# Tuning a minibinder against an HD family hydrolase

The target, an HD family hydrolase from *Cupriavidus necator*: MPTRSGLRVNLAHPEPEQFDIRDIALGLARECRYANQLDFHYSVAQHSVIVARHIDPEFALDGLLHDASEAYIRDLPSPLKALLPDYKAVETRIEQAIGVRFGLSPDSDRRIHEQVKAVDRRVAAAERQDLLPPIANPVPLTEDPWHALDGIEPIPEAIVPGATRPRLPASSTCSPNTAIRMFSIQT

The starting binder, 68 residues long: RRDRAREIRRLLDLLWDFFVRNDDLDDFEQAFLLLLLYLLAYNKGPDGSDDDEDKDADSLEKFLDRLR

The two are predicted to dock like this:
Amino acid sequence: MPTRSGLRVNLAHPEPEQFDIRDIALGLARECRYANQLDFHYSVAQHSVIVARHIDPEFALDGLLHDASEAYIRDLPSPLKALLPDYKAVETRIEQAIGVRFGLSPDSDRRIHEQVKAVDRRVAAAERQDLLPPIANPVPLTEDPWHALDGIEPIPEAIVPGATRPRLPASSTCSPNTAIRMFSIQT
Amino acid sequence: RRDRAREIRRLLDLLWDFFVRNDDLDDFEQAFLLLLLYLLAYNKGPDGSDDDEDKDADSLEKFLDRLR
Repeated sequence: MPTRSGLRVNLAHPEPEQFDIRDIALGLARECRYANQLDFHYSVAQHSVIVARHIDPEFALDGLLHDASEAYIRDLPSPLKALLPDYKAVETRIEQAIGVRFGLSPDSDRRIHEQVKAVDRRVAAAERQDLLPPIANPVPLTEDPWHALDGIEPIPEAIVPGATRPRLPASSTCSPNTAIRMFSIQT
Repeated sequence: RRDRAREIRRLLDLLWDFFVRNDDLDDFEQAFLLLLLYLLAYNKGPDGSDDDEDKDADSLEKFLDRLR
């Protein structure tokens, strides 16, 4: 696989020397989450910054790079990954090679991996709550790929999209804005 | 050591503020790269202890300050 640096990454047999942090930063900042179905640009890099803000600072690099393989093999939705076990195997090998390349915590350090996983799920719960549109066509709970996030406490900060500038400030009084917010909750 | 943890937190908060402020996507990409370079230089062993490695934190702060 070609890269911006000119390094070739062998996806079948990834080696640590094949990975450059500049290629990873480029790929993660440009890889949009949720199959690019949001109203604004929301990248894996933006997600990873949020994750890193909610873990111990000494593990910040582990948080920032926890999805680094997605710079190369894309951010696939969890329901699609569940159907593709060979993709998951490739993802794991690439993650291991990146971990060696940049001195990330090994898989055997369960405290760091458990912290990153727990925070990642709490960030995903906030993304579902703050960024995803309401469900227009209800599906059975067993077929809803996002059911695994039910009961997970989101991070305490709301994820506010910063990539879109407000175009129309409210020119009406505060009362109409309050009423709109209340009707939006009920609608 | 505690100062380093506070510095990392501060840089992450600056990058979060950059995200929230609806800034240019190329500037976010650059800030993200600079943060990664800072953290990689910070974790280097004795072989990487020249002055160029401390520049990455200064570069990130100057870049973010220029955009505020």

The binder lays its first two helices across a mostly helical site. Helix 1 runs past target Val49, Arg53 and Pro57. Helix 2 covers a nonpolar patch that includes target Ile21, Ala25, Leu61, Leu64 and Phe102, with Arg30 to one side. The loop joining the helices lies near target Gly162.

Every structure and binding outcome here comes from computation, not experiment. Each design adds mutations to the best binder so far, called the incumbent.

## Design 1: A5K/W16Q/L37E

In the starting binder, Ala5 rests on target Pro57, Trp16 lies against Ile50 and Arg53, and Leu37 grazes Ile21. The variant is predicted to bind better and becomes the incumbent.

Lys5 keeps Pro57 and adds a salt bridge to target Asp56, Gln16 retains Arg53, and Glu37 has no lasting partner. Binder Asp26 also pairs with target Arg30. The added charge pairs may help, though no mutation is isolated.

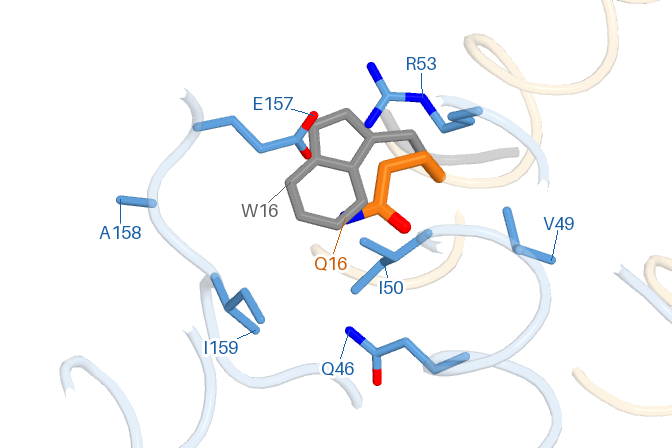
W16Q near target Val49, Ile50 and Arg53, with the old side chain gray, the new one orange and target residues blue. Here and below, any dashes link polar atoms that lie close in one sampled model; the description keeps to bonds found in a majority of the models.

## Design 2: D23P/N43Q

Binder Asp23, in the loop, brushes target Ala163 and Thr164, while Asn43 skims Leu61. With these mutations, the target is expected to be held about equally tightly, so the incumbent stays.

Pro23 remains peripheral. The longer Gln43 hydrogen-bonds to the backbone of target Phe102 and Gly103, without evident benefit.

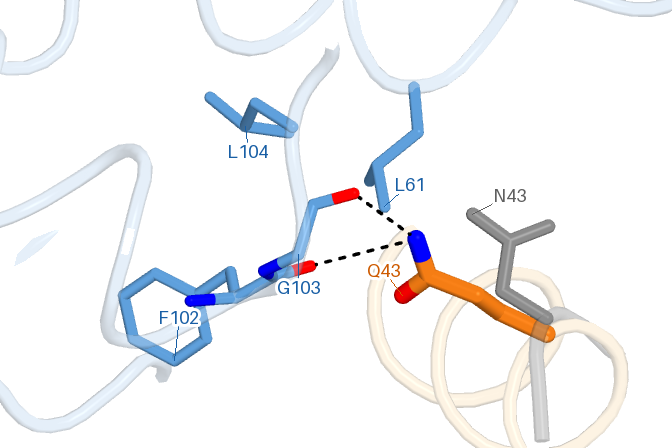
N43Q beside target Leu61, Phe102 and Gly103.

## Design 3: Q16M/D26G/L35M

Binder Gln16 leans on target Arg53, Asp26 pairs with Arg30, and Leu35 contacts Leu64. Predicted binding stays roughly flat, and the mutations are dropped.

Met16 spreads over target Gln46, Val49, Ile50 and Arg53, but Gly26 forfeits the salt bridge and Met35 only grazes Leu64. Gains and losses may cancel.

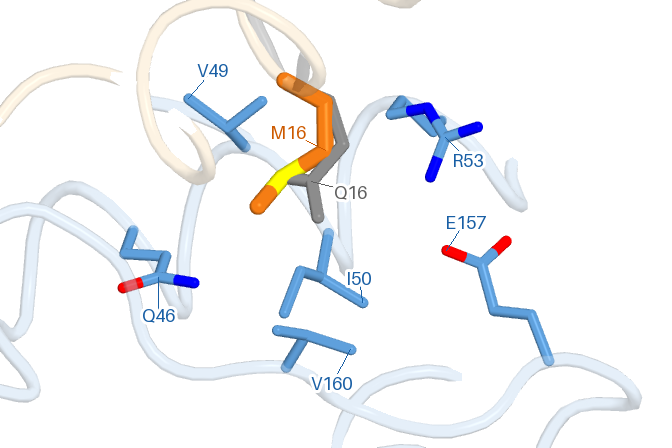
Q16M among target Gln46, Val49, Ile50 and Arg53.

## Design 4: Q16L/E29V/L40I

Binder Gln16 touches target Arg53, Glu29 pairs with Arg4 and lies on Leu26, and Leu40 sits among Ile21, Leu61 and Phe102. Modelled recognition is essentially intact, and the incumbent remains.

Leu16 adds target Val49 and Ile50, while Ile40 keeps the same partners. Val29 retains Leu26, but the salt bridges from positions 26 and 29 disappear. Again, extra nonpolar contact may offset lost charge pairs.

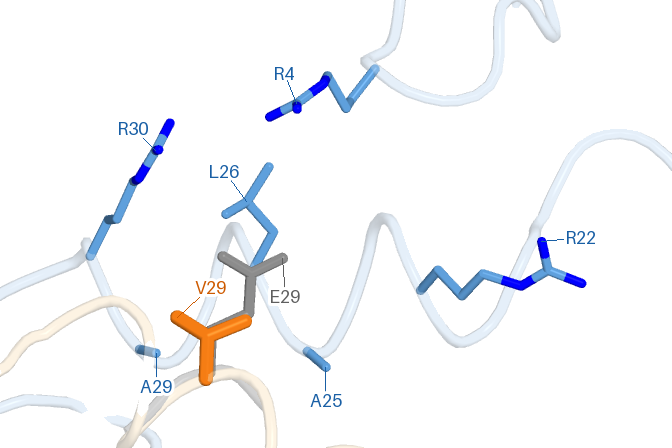
E29V near target Arg4, Leu26 and Arg30.

## Design 5: E7N/L39A

Binder Glu7 has no stable target partner, and Leu39 contacts target Ala60 and Leu61. Incorporating the pair is predicted to boost affinity, and both are carried forward.

Asn7 stays off the interface and Ala39 keeps Leu61. Binder Ile8 now reaches Ala60 and Asn43 hydrogen-bonds to the Gly103 backbone, although Lys5 loses Asp56. A smaller residue at 39 may let the helices settle closer, but Asn7 could also contribute.

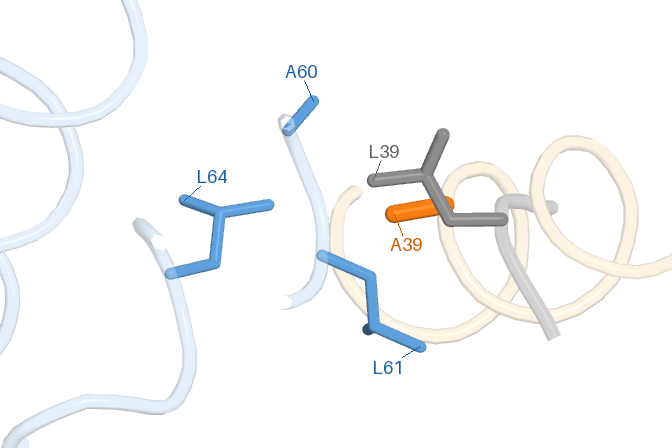
L39A facing target Ala60, Leu61 and Leu64.

## Design 6: L12Y/D13I/N22I

Binder Leu12 nestles against target Ala52, Arg53 and Leu64, Asp13 pairs with Arg53, and Asn22 brushes Ala163. The model has this variant engaging the target worse than the incumbent, so it is discarded.

The binder shifts: Tyr12 moves to target Pro57, Ile13 loses the salt bridge, and Ile22 stays marginal. An oversized ring and a missing charge could both unseat helix 1.

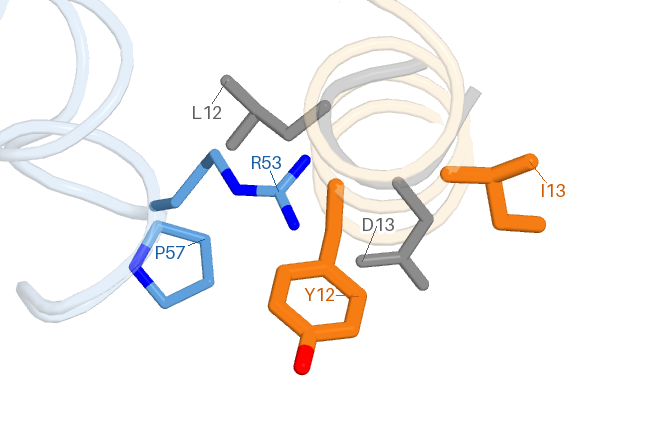
L12Y/D13I near target Arg53 and Pro57, with the old binder overlaid on the new pose.

## Design 7: D13W/E29D/L40Y

Binder Asp13 and Glu29 pair with target Arg53 and Arg4 respectively, and Leu40 lies against Ile21, Leu61 and Phe102. The variant is predicted to be far less able to bind and is set aside.

The pose moves. Trp13 and Tyr40 find no steady partners, and the shorter Asp29 merely grazes target Ala29. Tyrosine may be too bulky and polar for the patch, though the lost salt bridges could share the blame.

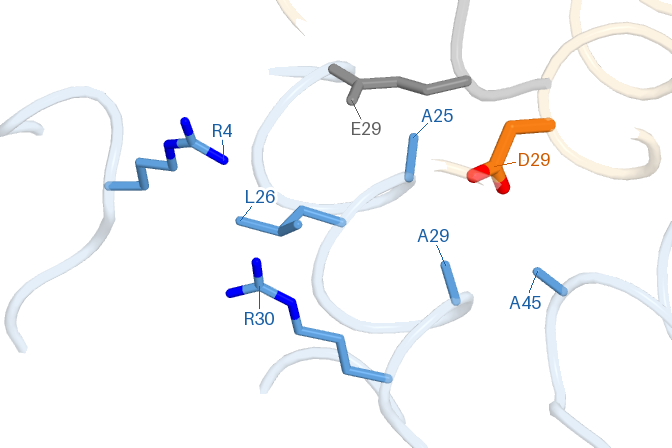
E29D near target Arg4, Leu26 and Ala29.

## Design 8: K5Q/A39E/L40V

Binder Lys5 touches target Pro57 and now pairs with Glu58. Ala39 meets Leu61, and Leu40 fills the neighboring patch. With these mutations, the target is expected to be held more weakly, so the incumbent stands.

Gln5 loses the salt bridge, while Val40 keeps its partners with less bulk. Glu39 makes only glancing contact with target Ala60, Leu61 and Leu64, a nonpolar surface that probably suits a carboxylate poorly.

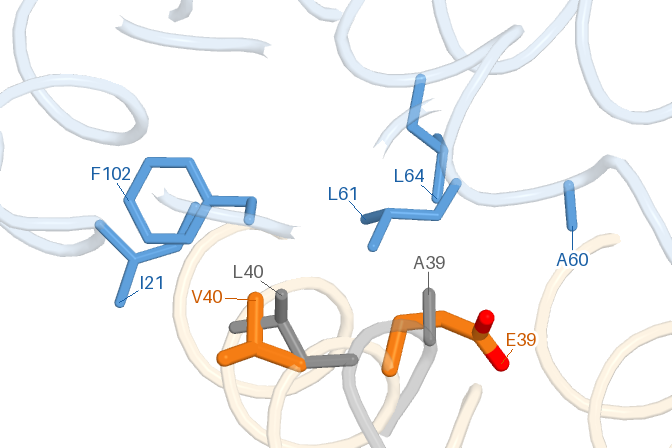
L40V/A39E against target Ile21, Leu61, Leu64 and Phe102.

## Design 9: L12H/L25F/L40P

Binder Leu12 contacts target Ala52, Arg53 and Leu64, Leu25 touches His41 and Cys174, and Leu40 covers Ile21, Leu61 and Phe102. Predicted binding falls sharply, and the variant is dropped.

No reliable placement emerges, so contacts cannot explain the result. Proline may disrupt helix 2, and histidine brings polarity to a nonpolar spot.

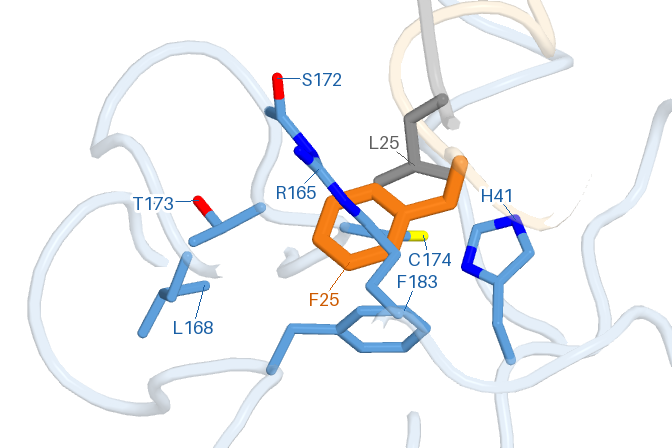
L25F near target His41 and Cys174, with the variant overlaid on the earlier design's pose.

## Design 10: D13E/D23N/N43S

Binder Asp13 pairs with target Arg53, Asp23 rests on Ala163, and Asn43 touches Leu61 and bonds to the Gly103 backbone. Modelled recognition is poorer, and nothing is kept.

Asn23 preserves its contact, but Ser43 loses the hydrogen bond and Glu13, despite its charge, only brushes Arg53. Side-chain length plausibly matters for these polar contacts.

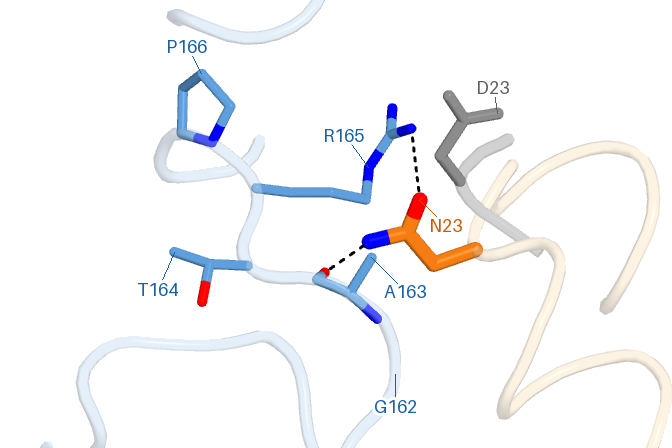
D23N beside target Ala163, Thr164 and Arg165.

## Design 11: K5E/F19L/E29Y

Binder Lys5 and Glu29 pair with target Glu58 and Arg4 respectively, while Phe19 covers Gln46 and Val49. These mutations are predicted to leave affinity about unchanged, and the incumbent stays.

Both salt bridges go, and Leu19 keeps only Gln46. Tyr29 lies across target Ala25 and Leu26. Either its ring compensates or the lost contacts contribute little.

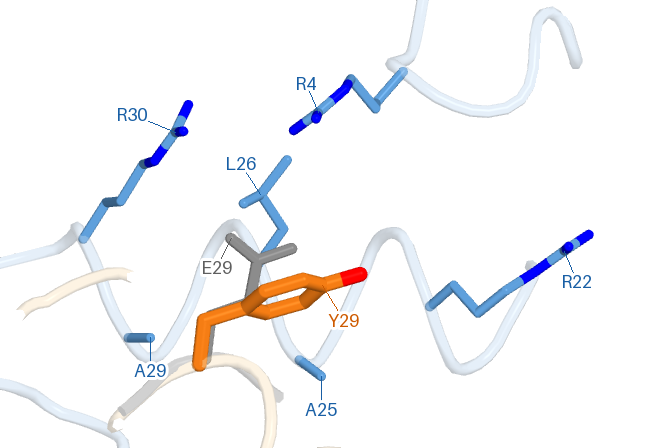
E29Y near target Arg4, Ala25 and Leu26.

## Design 12: D23P/L25I/L35M

Binder Asp23 touches target Ala163, Leu25 contacts His41 and Cys174, and Leu35 meets Leu64. The variant is computed to engage the target better and becomes the incumbent.

Ile25 lies against target Arg30 and Thr164, and its backbone hydrogen-bonds to that of Arg165. Binder Asn22 bonds to the Ala163 backbone and Asp24 reaches Arg167. Pro23 touches the target only lightly, and Met35 keeps Leu64. D23P and L35M appeared earlier in neutral designs, which suggests that Ile25, perhaps helped by a stiffening proline, brings the two loops together.

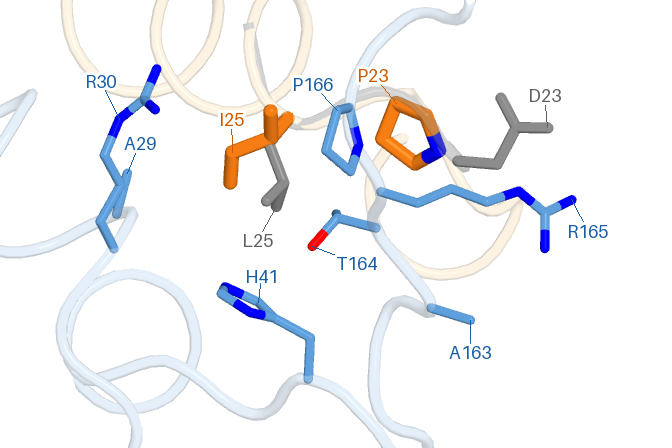
L25I/D23P beside target Arg30, Ala163, Thr164 and Arg165.

## Design 13: R9Q/E29T/Y42S

Binder Arg9 leans on target Pro57, Glu29 now pairs with both Arg4 and Arg30, and Tyr42 skims Pro57 and Glu58. The variant is predicted to be less able to bind and is discarded.

Gln9 makes only faint contact and Ser42 none that lasts. Thr29 keeps target Leu26 and Ala29 without the salt bridges. Since earlier designs tolerated losing Glu29, the loosening around Pro57 may matter too.

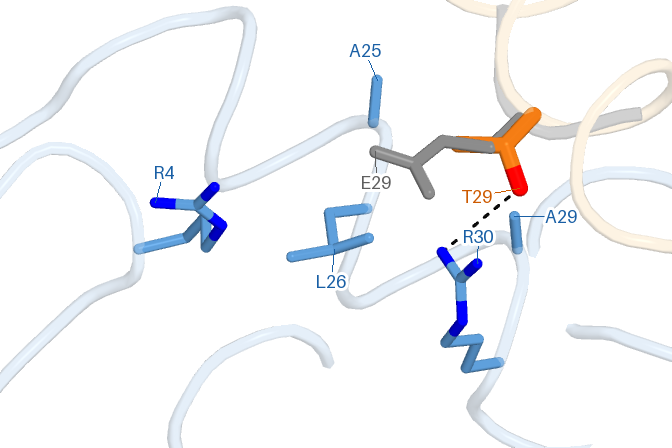
E29T near target Arg4, Leu26, Ala29 and Arg30.

## Design 14: D26N/F28Y/M35G

Binder Asp26 pairs with target Arg30, Phe28 sits among Ala29, Ala45, Gln46 and Thr164, and Met35 covers Leu64. The target is expected to be held far more weakly, so the incumbent remains.

Tyr28 relocates toward target His41 and hydrogen-bonds to Ser43, while Asn26 and Gly35 retain only slight contact. Binder Asp24 loses Arg167. The hydroxyl may pull the ring out of place, and glycine probably weakens helix 2.

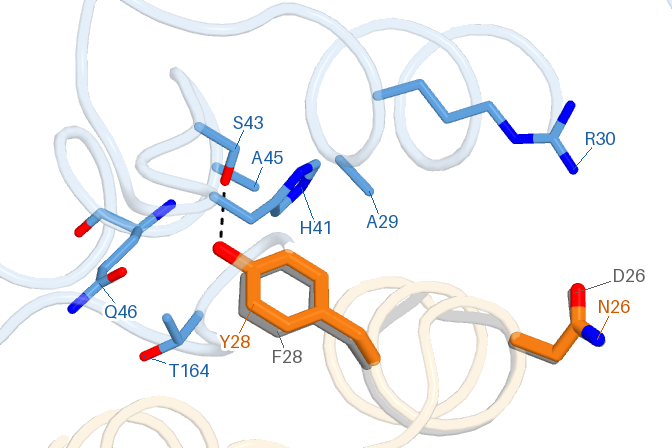
D26N/F28Y near target Arg30, His41, Ser43 and Ala45.

## Design 15: R9G/D27Y/N43K

Binder Arg9 contacts target Pro57, Asp27 pairs with Arg167, and Asn43 bonds to the Gly103 backbone. Predicted binding goes down, and the mutations are dropped.

Lys43 trades its hydrogen bond for a salt bridge to target Asp62. Gly9 and Tyr27 lose their partners, and binder Asn22 and Asp24 release Ala163 and Arg167. These losses apparently outweigh the new charge pair.

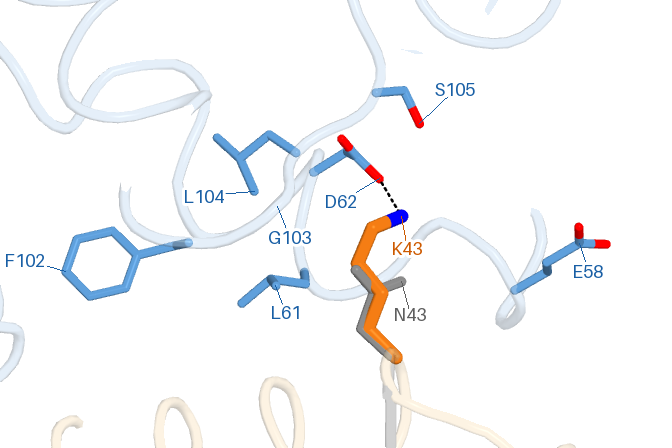
N43K near target Leu61, Asp62 and Gly103.

## Design 16: N43Q/D54R

Binder Asn43 touches target Leu61 and the Gly103 backbone, while Asp54, in helix 3, has no regular target contact. Modelled recognition is about the same, and the incumbent stays.

Gln43 adds a hydrogen bond to the target Phe102 backbone, and Arg54 remains off the interface. As in design 2, the longer amide brings no evident advantage.

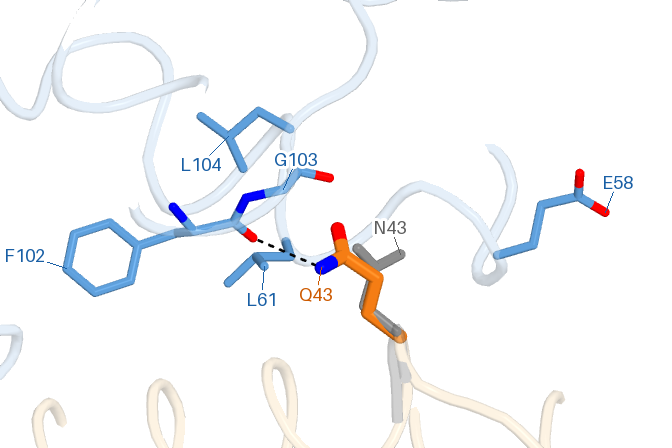
N43Q alongside target Leu61, Phe102 and Gly103.

## What this target wants

The best binder is design 12, carrying A5K/E7N/W16Q/D23P/L25I/L35M/L37E/L39A. It has a confidently modelled interface and is predicted to bind far better than the start.

Its sequence: RRDRKRNIRRLLDLLQDFFVRNPDIDDFEQAFLLMLEYALAYNKGPDGSDDDEDKDADSLEKFLDRLR

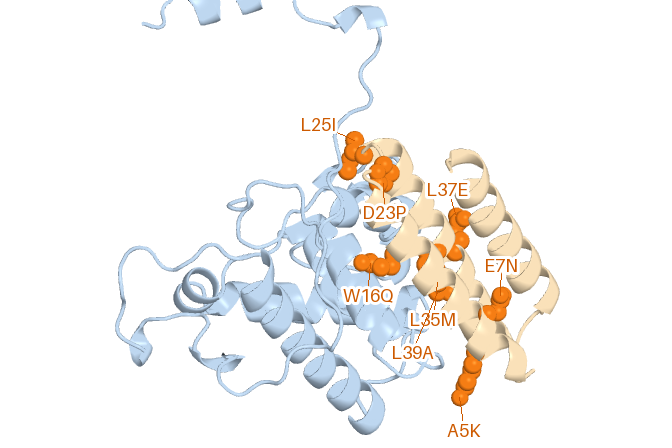
The final complex, with the target pale blue, the binder pale orange and side chains that differ from the start as orange spheres.

The predictions favor a nonpolar face on helix 2. Binder Phe28, Phe32, Leu33, Met35 and Leu36 cover the surface from target Ala45 to Ile21 and Leu64, although positions 32, 33 and 36 were never varied. A small alanine suits position 39, and leucine or isoleucine suits 40. On helix 1, they favor Leu12 against target Ala52 and Arg53, with Asp13 pairing with that arginine.

At the edges, the preferred arrangement has Pro23 and Ile25 beside the target's Ala163–Arg165 loop, aspartates at 24 and 27 facing Arg167, Arg9 on Pro57, and an amide at 43 for the Gly103 backbone. Positions 5, 16 and 29 look more forgiving.

Because mutations came in groups, individual blame is uncertain. Still, the predictions argue against rings at 12, 13 or 40, a hydroxyl on the ring at 28, a charge at 39, and glycine at 35 or proline at 40 within helix 2.